Side-chain mutations in a nanobody against a PadR family regulator

The target is a PadR family transcriptional regulator from Bacteroidota, possibly a single domain of the full protein. The site combines helical surfaces, two loops and a little of a strand, and the binder is a nanobody of 123 residues. All structures and outcomes here are computed predictions rather than measurements, and real binding may differ.

Target sequence: MTEEEIISWIFLSIALASQTEPANIQEISNIADGINHAIPNHKELQTSISWLSKQLLISKFEKKYQLTDLGKLEYEKASKSTNILFGIWKNLELRIENINKNN

Starting nanobody: QVQLVETGGGLVQPGGSLRLSCTASGFTLNFDWMNWVRQAPGKGLEWLSRILPAVNSKKYADSVKGRFTISRDNAKNTLYLQMNSLQPDDTAVYFCARHVPWGGAIDGGFASWGQGTQVTVSS

Backbone model:
Amino acid sequence: MTEEEIISWIFLSIALASQTEPANIQEISNIADGINHAIPNHKELQTSISWLSKQLLISKFEKKYQLTDLGKLEYEKASKSTNILFGIWKNLELRIENINKNN
Amino acid sequence: QVQLVETGGGLVQPGGSLRLSCTASGFTLNFDWMNWVRQAPGKGLEWLSRILPAVNSKKYADSVKGRFTISRDNAKNTLYLQMNSLQPDDTAVYFCARHVPWGGAIDGGFASWGQGTQVTVSS
């Protein structure tokens, strides 16, 4: 998987896991496993969380994660054109690539 | 038009089982957390279980863990609650509810509710 593919996978997992309340790493990993049929490793999680936090797309409080308002906007942009999970993941990948190009 | 319709309630004896259904229309069971909640006579709402249908992720309240099972059939746009080992304290109106993403606990976080289905557990 490319770096952007991994980051978008973890972002989607945080977005879905944290809709009711902020989510801990185990909850995020369970959603990620449901998306990709693989549990994310420590490097995949930490690298993605670091990048997403730096971009102000997620926030952390007491070992739990949620989307910021900017993160929610990005998820909504990615999800509005499709009702397929893989489609949302791909759209997020493209948006993350675009963020990287503009940094 | 968003609608949720619960069915499958009824009268059962202690120790019995029931399976509740919740059929959704006006939206697809996919990326919204879906919940079962109940209201016993004269009591507040009690959250029981939730499922994220797209990835089949599930969570249960401690009071029902091991006895109740949430599931879904995405092709039928339907949720289920399998209830086993029912006791008189399980007597309530059971609702399914659609969660509003990031709606927060202050307003209950539920955008849509079914009419409810009565479950009565009695000898």

Residues are numbered sequentially along each chain, without an antibody numbering scheme. At the start, the nanobody's first binding loop, CDR1, lies against target residues Asn83 to Ile88 and reaches Leu16 and Ile31. CDR2 meets target Leu16, Thr20, Glu21, Gly34 and Ile35, while CDR3 covers Gln19 and Thr20 and extends to Leu67, Lys72 and Tyr75. This design is our first running best.

1. Do we gain affinity by changing binder phenylalanine 31 to isoleucine and serine 57 to glycine together? Yes, predicted affinity improves, and the double mutant becomes the running best. In CDR1, the aromatic Phe31 rests against target Asn83, Ile84, Leu85 and Ile88, whereas the smaller isoleucine keeps only Asn83. In CDR2, Ser57 grazes target Ile31, and glycine makes no lasting contact. Losing contacts does not explain a gain, and this mutant alone cannot tell us which mutation is responsible.

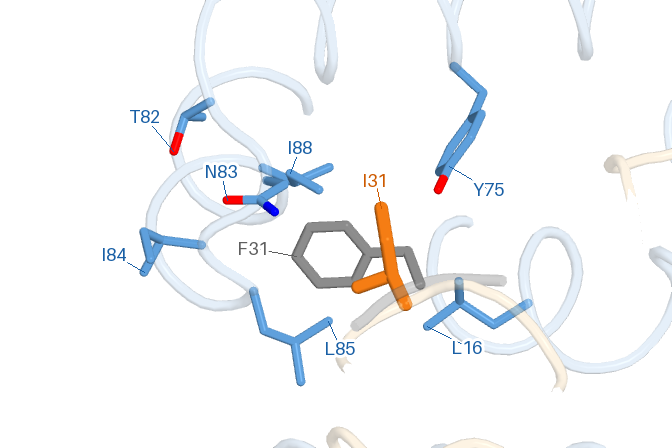
Binder phenylalanine 31 to isoleucine, with the old side chain gray, the new one orange, and target residues including Asn83, Ile84, Leu85 and Ile88 blue. Throughout, dashed lines are the polar contacts of just the one model drawn; the text goes by what most predictions agree on, which may be fewer bonds.

2. Is proline 101 to leucine, in the binder's CDR3, likely to strengthen binding? No, it is predicted to weaken it greatly, so proline stays. Pro101 sits against target Gln19, but the leucine mutant cannot be placed reliably on the target. Proline's ring restricts the backbone, so we may infer that it holds CDR3 in a shape that presents the neighbouring Trp102 to the target.

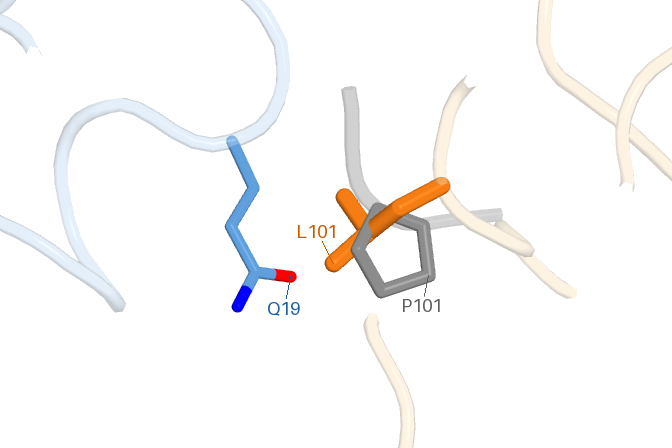
Binder proline 101 to leucine beside target Gln19, with the mutant laid onto the earlier design's pose.

3. What happens to binding when binder isoleucine 31 goes to glutamine and proline 101 to methionine? It is expected to fall sharply, and neither mutation is kept. The old side chains touch target Asn83 and Gln19 respectively, and the mutant has no dependable pose from which to read new contacts. Glutamine brings a polar amide near a largely hydrophobic patch, and methionine removes the backbone restraint. Either or both could be at fault.

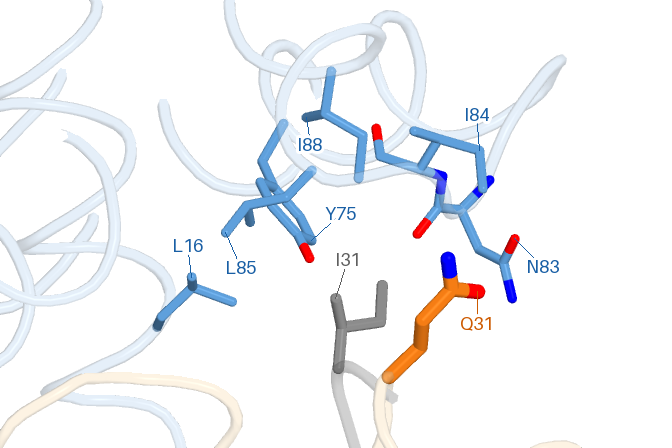
Binder isoleucine 31 to glutamine, overlaid on the earlier pose near target Asn83, Ile84, Leu85 and Ile88.

4. Would isoleucine 31 to leucine make the nanobody a stronger or a weaker candidate? Far weaker, the prediction says, and the running best stands. Binder Ile31 leans on target Asn83; with leucine, the placement of the whole nanobody becomes uncertain. The two side chains are isomers, but isoleucine branches next to the backbone and leucine one carbon farther out. That suggests that shape matters here, beyond hydrophobicity alone.

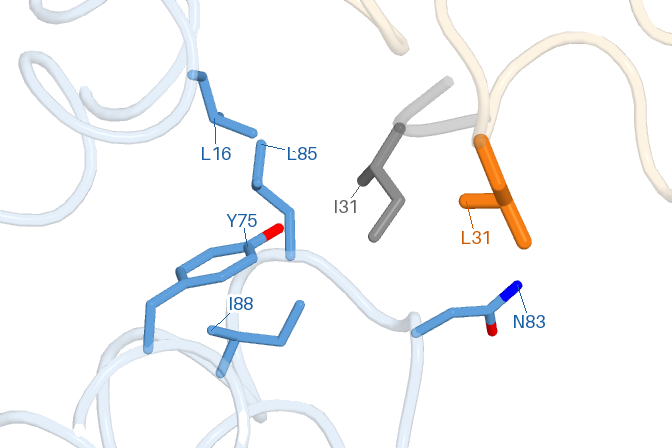
Binder isoleucine 31 to leucine, superposed on the earlier pose with target Leu16, Tyr75, Asn83, Leu85 and Ile88.

5. If we adopted alanine 54 to valine in the binder's CDR2, would it be worth keeping? No, modelled binding declines steeply, and alanine remains. Ala54 only brushes target Leu85, and the valine mutant yields no trustworthy arrangement of the complex. A light contact need not mean spare room: two more methyl groups may be hard to accommodate without shifting the nanobody.

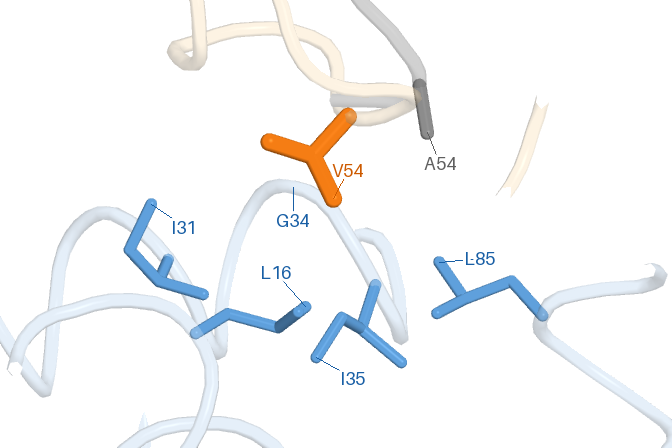
Binder alanine 54 to valine among target Leu16, Ile31, Gly34, Ile35 and Leu85.

6. In what direction, if any, would binder proline 101 to alanine move binding? A long way downward, as computed, so we keep proline. Its contact with target Gln19 gives way to a complex too uncertain to interpret. Because alanine is small, excess bulk cannot be the general explanation at this position, and loss of the ring is the likelier one.

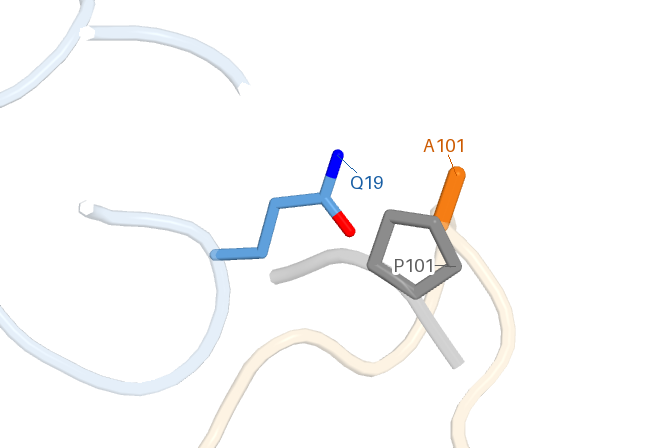
Binder proline 101 to alanine next to target Gln19, shown in the earlier design's pose.

7. Is there affinity to be gained from valine 100 to proline together with proline 101 to leucine, both in the binder's CDR3? No, predicted affinity is much reduced, and the pair is dropped. Val100 has no stable partner on the target, Pro101 meets Gln19, and the mutant finds no convincing position. A proline one residue earlier apparently cannot stand in for Pro101, although its own effect is not isolated.

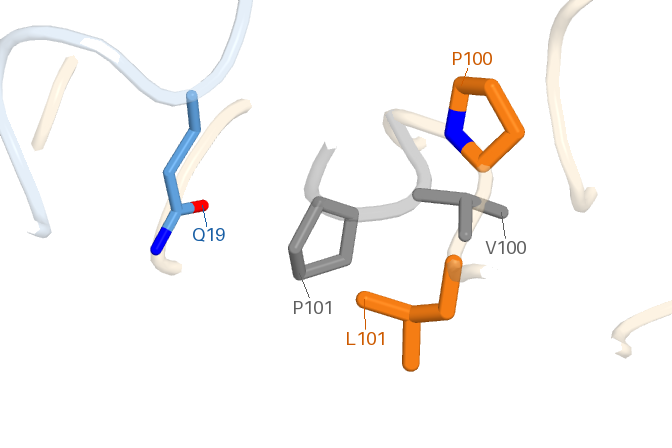
Binder valine 100 to proline and proline 101 to leucine, overlaid on the earlier pose at target Gln19.

8. Is valine 55 to isoleucine, in the binder's CDR2, likely to tighten binding? Yes, according to the prediction, and this mutant becomes the running best. Val55 lies against the target helix at Gly34 and Ile35. Isoleucine preserves both contacts and also reaches target Ile31. Glycine leaves an open spot on a helix that suits an aliphatic side chain, and the extra carbon may cover it better, at least in this version of the nanobody.

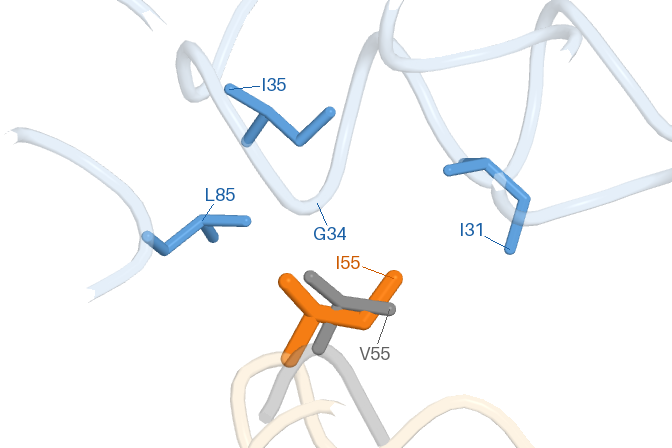
Binder valine 55 to isoleucine with target Ile31, Gly34, Ile35 and Leu85.

9. What becomes of binding when binder isoleucine 31 changes to threonine? It is predicted to drop heavily, so isoleucine is retained. In the running best, binder Ile31 now touches target Ile88 as well as Asn83, while the threonine mutant has no reliable placement. Threonine shares isoleucine's branch point but is shorter and carries a hydroxyl. Branching alone therefore seems insufficient without enough nonpolar surface.

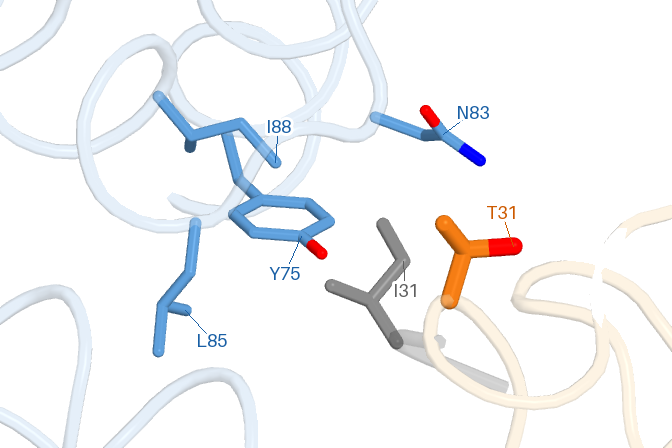
Binder isoleucine 31 to threonine, set onto the earlier pose beside target Tyr75, Asn83, Leu85 and Ile88.

10. Would asparagine 30 to glutamate, in the binder's CDR1, give a stronger or a weaker candidate? A much weaker one, as modelled, and we leave it behind. Binder Asn30 forms a hydrogen bond to the backbone of target Asn83; with glutamate, the way the proteins meet is unresolved. Glutamate is longer, negatively charged and normally unable to donate a side-chain hydrogen bond, any of which might sit badly against this loop.

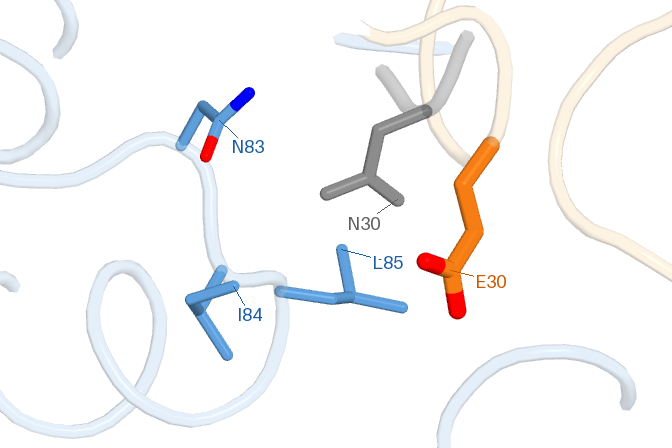
Binder asparagine 30 to glutamate, superposed on the earlier pose at target Asn83, Ile84 and Leu85.

11. If histidine 99 to glutamine were adopted in the binder's CDR3, would it earn its place? Yes, computed binding improves, and it joins the running best. His99 contacts target Gln19 and Thr20, whereas glutamine touches Thr20 alone. A flexible amide may fit beside this polar loop more comfortably than a rigid ring, but the contacts themselves do not account for the gain.

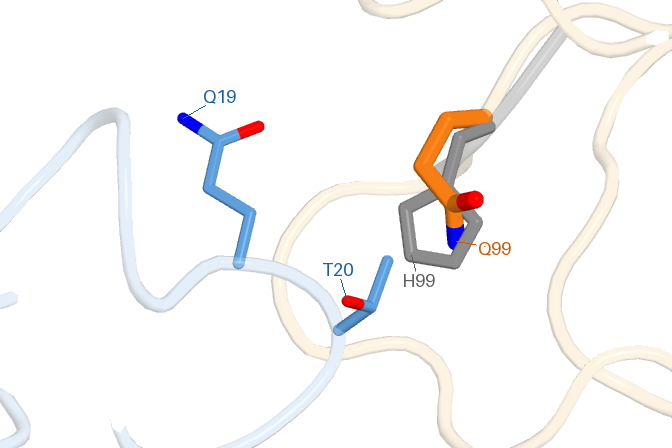
Binder histidine 99 to glutamine beside target Gln19 and Thr20.

12. Which way, if at all, does binding move with binder alanine 54 to valine plus alanine 105 to serine? Far downward in the prediction, so both alanines stay. Position 105, in CDR3, makes no persistent target contact in either form. Valine at 54 replaces a faint touch on target Leu85 with packing against Gly34, Ile35 and Leu85, and binder Trp33, Pro53 and Ile55 pick up target Thr20, Leu16 and Asn30 respectively. However, binder Asn30 loses its hydrogen bond to the Asn83 backbone, Trp33 leaves target Ile31, and binder Leu52 leaves Leu16. The interface seems to rearrange at a net cost. Valine is the main suspect, given how it fares alone in mutant 5.

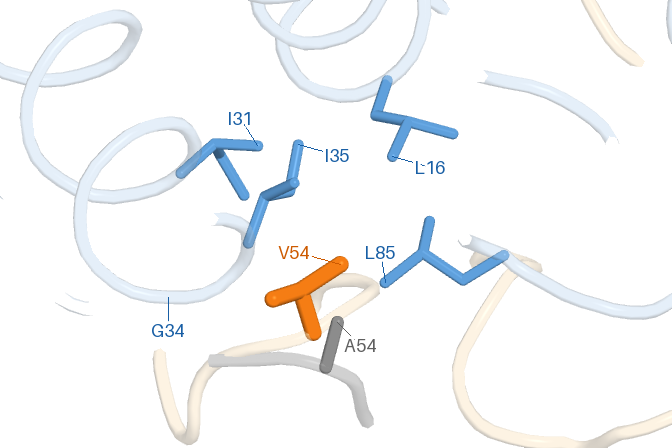
Binder alanine 54 to valine near target Gly34, Ile35 and Leu85, with the old binder laid onto the new pose.

13. Does taking binder glycine 57 back to serine raise affinity? Yes, affinity is predicted to rise, and this is the new running best. Glycine has no lasting contact, while serine lightly touches target Ile31, and binder Ala54 now settles against target Leu85. Serine may steady CDR2 by limiting backbone freedom. This also suggests that the gain in mutant 1 comes from binder Ile31, though the surrounding sequence has since changed.

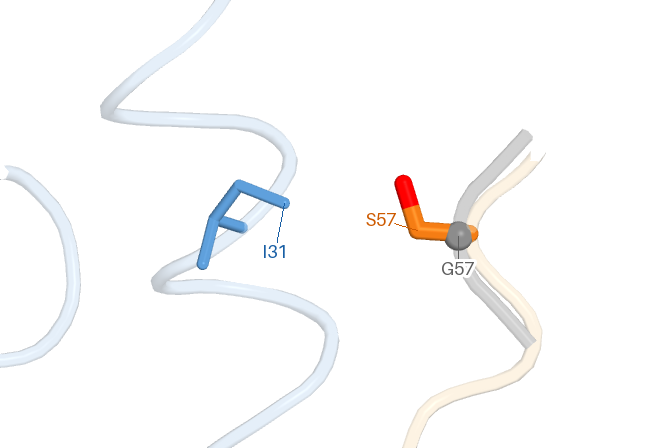
Binder glycine 57 to serine near target Ile31.

14. Is binder proline 101 to valine likely to make binding stronger? No, it is expected to make it far weaker, and proline holds its place. Valine only skims target Gln19, where proline packs against it. Binder Trp102 also loses a hydrogen bond to the backbone of target Ser18, and binder Ala54 loses its packing on Leu85. These wider losses fit the idea that Pro101 positions other parts of the interface.

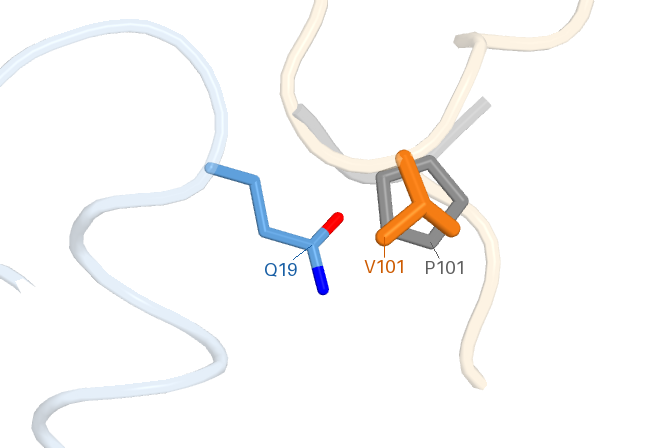
Binder proline 101 to valine at target Gln19.

15. What happens to binding if binder isoleucine 55 returns to valine? It is predicted to stay about the same, and the running best keeps isoleucine. Valine gives up target Ile31 but retains Gly34 and Ile35. The advantage in mutant 8 thus appears to depend on context: with binder Gln99 and Ser57 in place, the extra reach matters little.

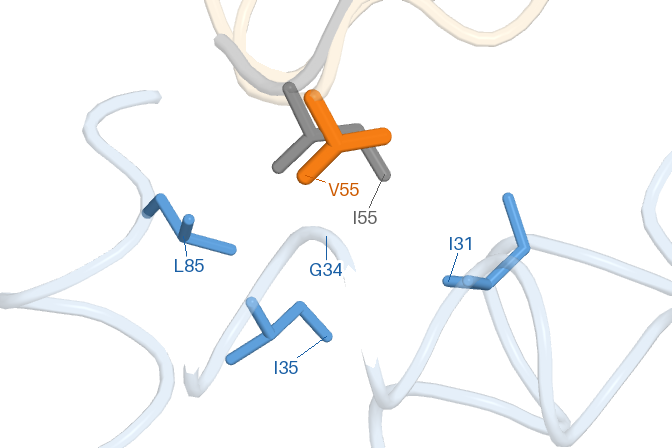
Binder isoleucine 55 to valine alongside target Ile31, Gly34, Ile35 and Leu85.

16. Would proline 101 to leucine, made in the present running best, give a stronger or a weaker binder? Weaker, by the prediction, so it is not carried forward. This time leucine can be placed, touching target Tyr75 and Glu76 as well as proline's partner Gln19, and binder Trp102 gains a hydrogen bond to Glu76. Yet Trp102 loses its bond to the Ser18 backbone, and binder Ala54 and Ile55 lose their packing on target Leu85 and Ile35 respectively. The added contacts apparently do not repay the disturbance.

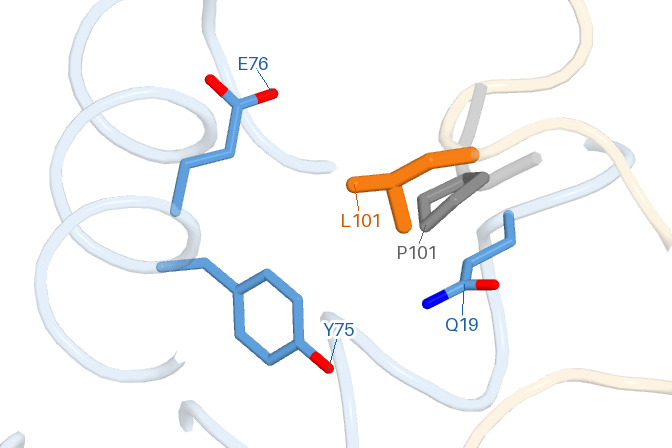
Binder proline 101 to leucine with target Gln19, Tyr75 and Glu76.

17. Would arginine 98 to serine, at the base of the binder's CDR3, be worth keeping? No, modelled binding declines, and arginine stays. Arg98 just reaches target Asn83, serine has no regular contact, and binder Ala54 loses its packing against target Leu85. So slight a direct contact hardly explains the result; arginine may also help support the binding loops.

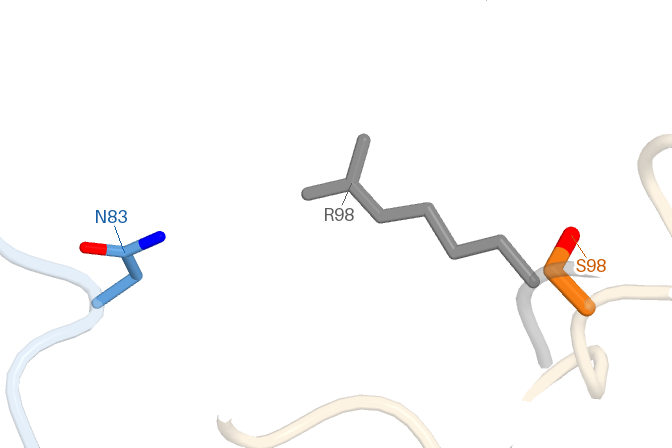
Binder arginine 98 to serine near target Asn83.

The best design overall is mutant 13, which has a confidently modelled interface and is predicted to bind far better than the start. It carries phenylalanine 31 to isoleucine, valine 55 to isoleucine and histidine 99 to glutamine.

Final nanobody: QVQLVETGGGLVQPGGSLRLSCTASGFTLNIDWMNWVRQAPGKGLEWLSRILPAINSKKYADSVKGRFTISRDNAKNTLYLQMNSLQPDDTAVYFCARQVPWGGAIDGGFASWGQGTQVTVSS

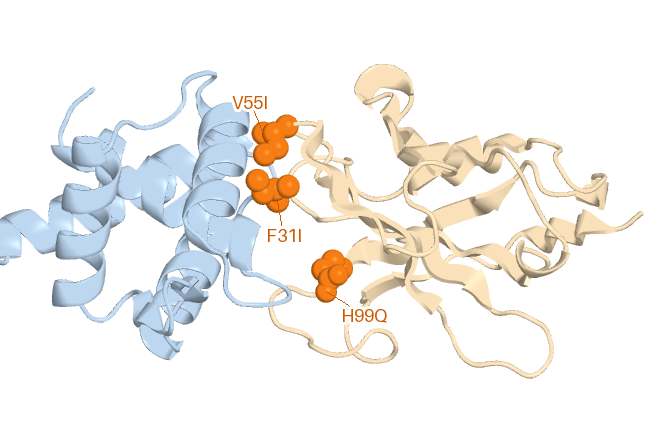
The whole final complex, with the target pale blue, the binder pale orange and the side chains that differ from the start as orange spheres.

What, then, does this target want from a binder? In CDR1, the predictions favor isoleucine at 31, which in the final design packs against target Leu16, Asn83, Leu85 and Ile88 and shares a main-chain hydrogen bond with Asn83. They prefer asparagine to glutamate at binder position 30, now bonded to the Leu85 backbone. Binder Thr28, Asp32 and Trp33 add hydrogen bonds, though no mutant tests them.

In CDR2, they favor a small alanine at 54, isoleucine or valine at 55 against the target helix, and serine over glycine at 57. Binder Leu52 on target Leu16 and a salt bridge from binder Lys59 to target Glu27 complete this side, both untested. In CDR3, they favor arginine at 98, glutamine at 99 and especially proline at 101. Its neighbour Trp102, never varied, lies against target Ala15, Gln19, Leu67, Lys72 and Tyr75 and forms hydrogen bonds to the backbone of Ser18 and Gln19.

The predictions argue against replacing binder Pro101, enlarging Ala54 to valine, or putting leucine or threonine at 31. They also warn against choosing a side chain for its new contacts when those come at the expense of the existing hydrogen bonds and packing.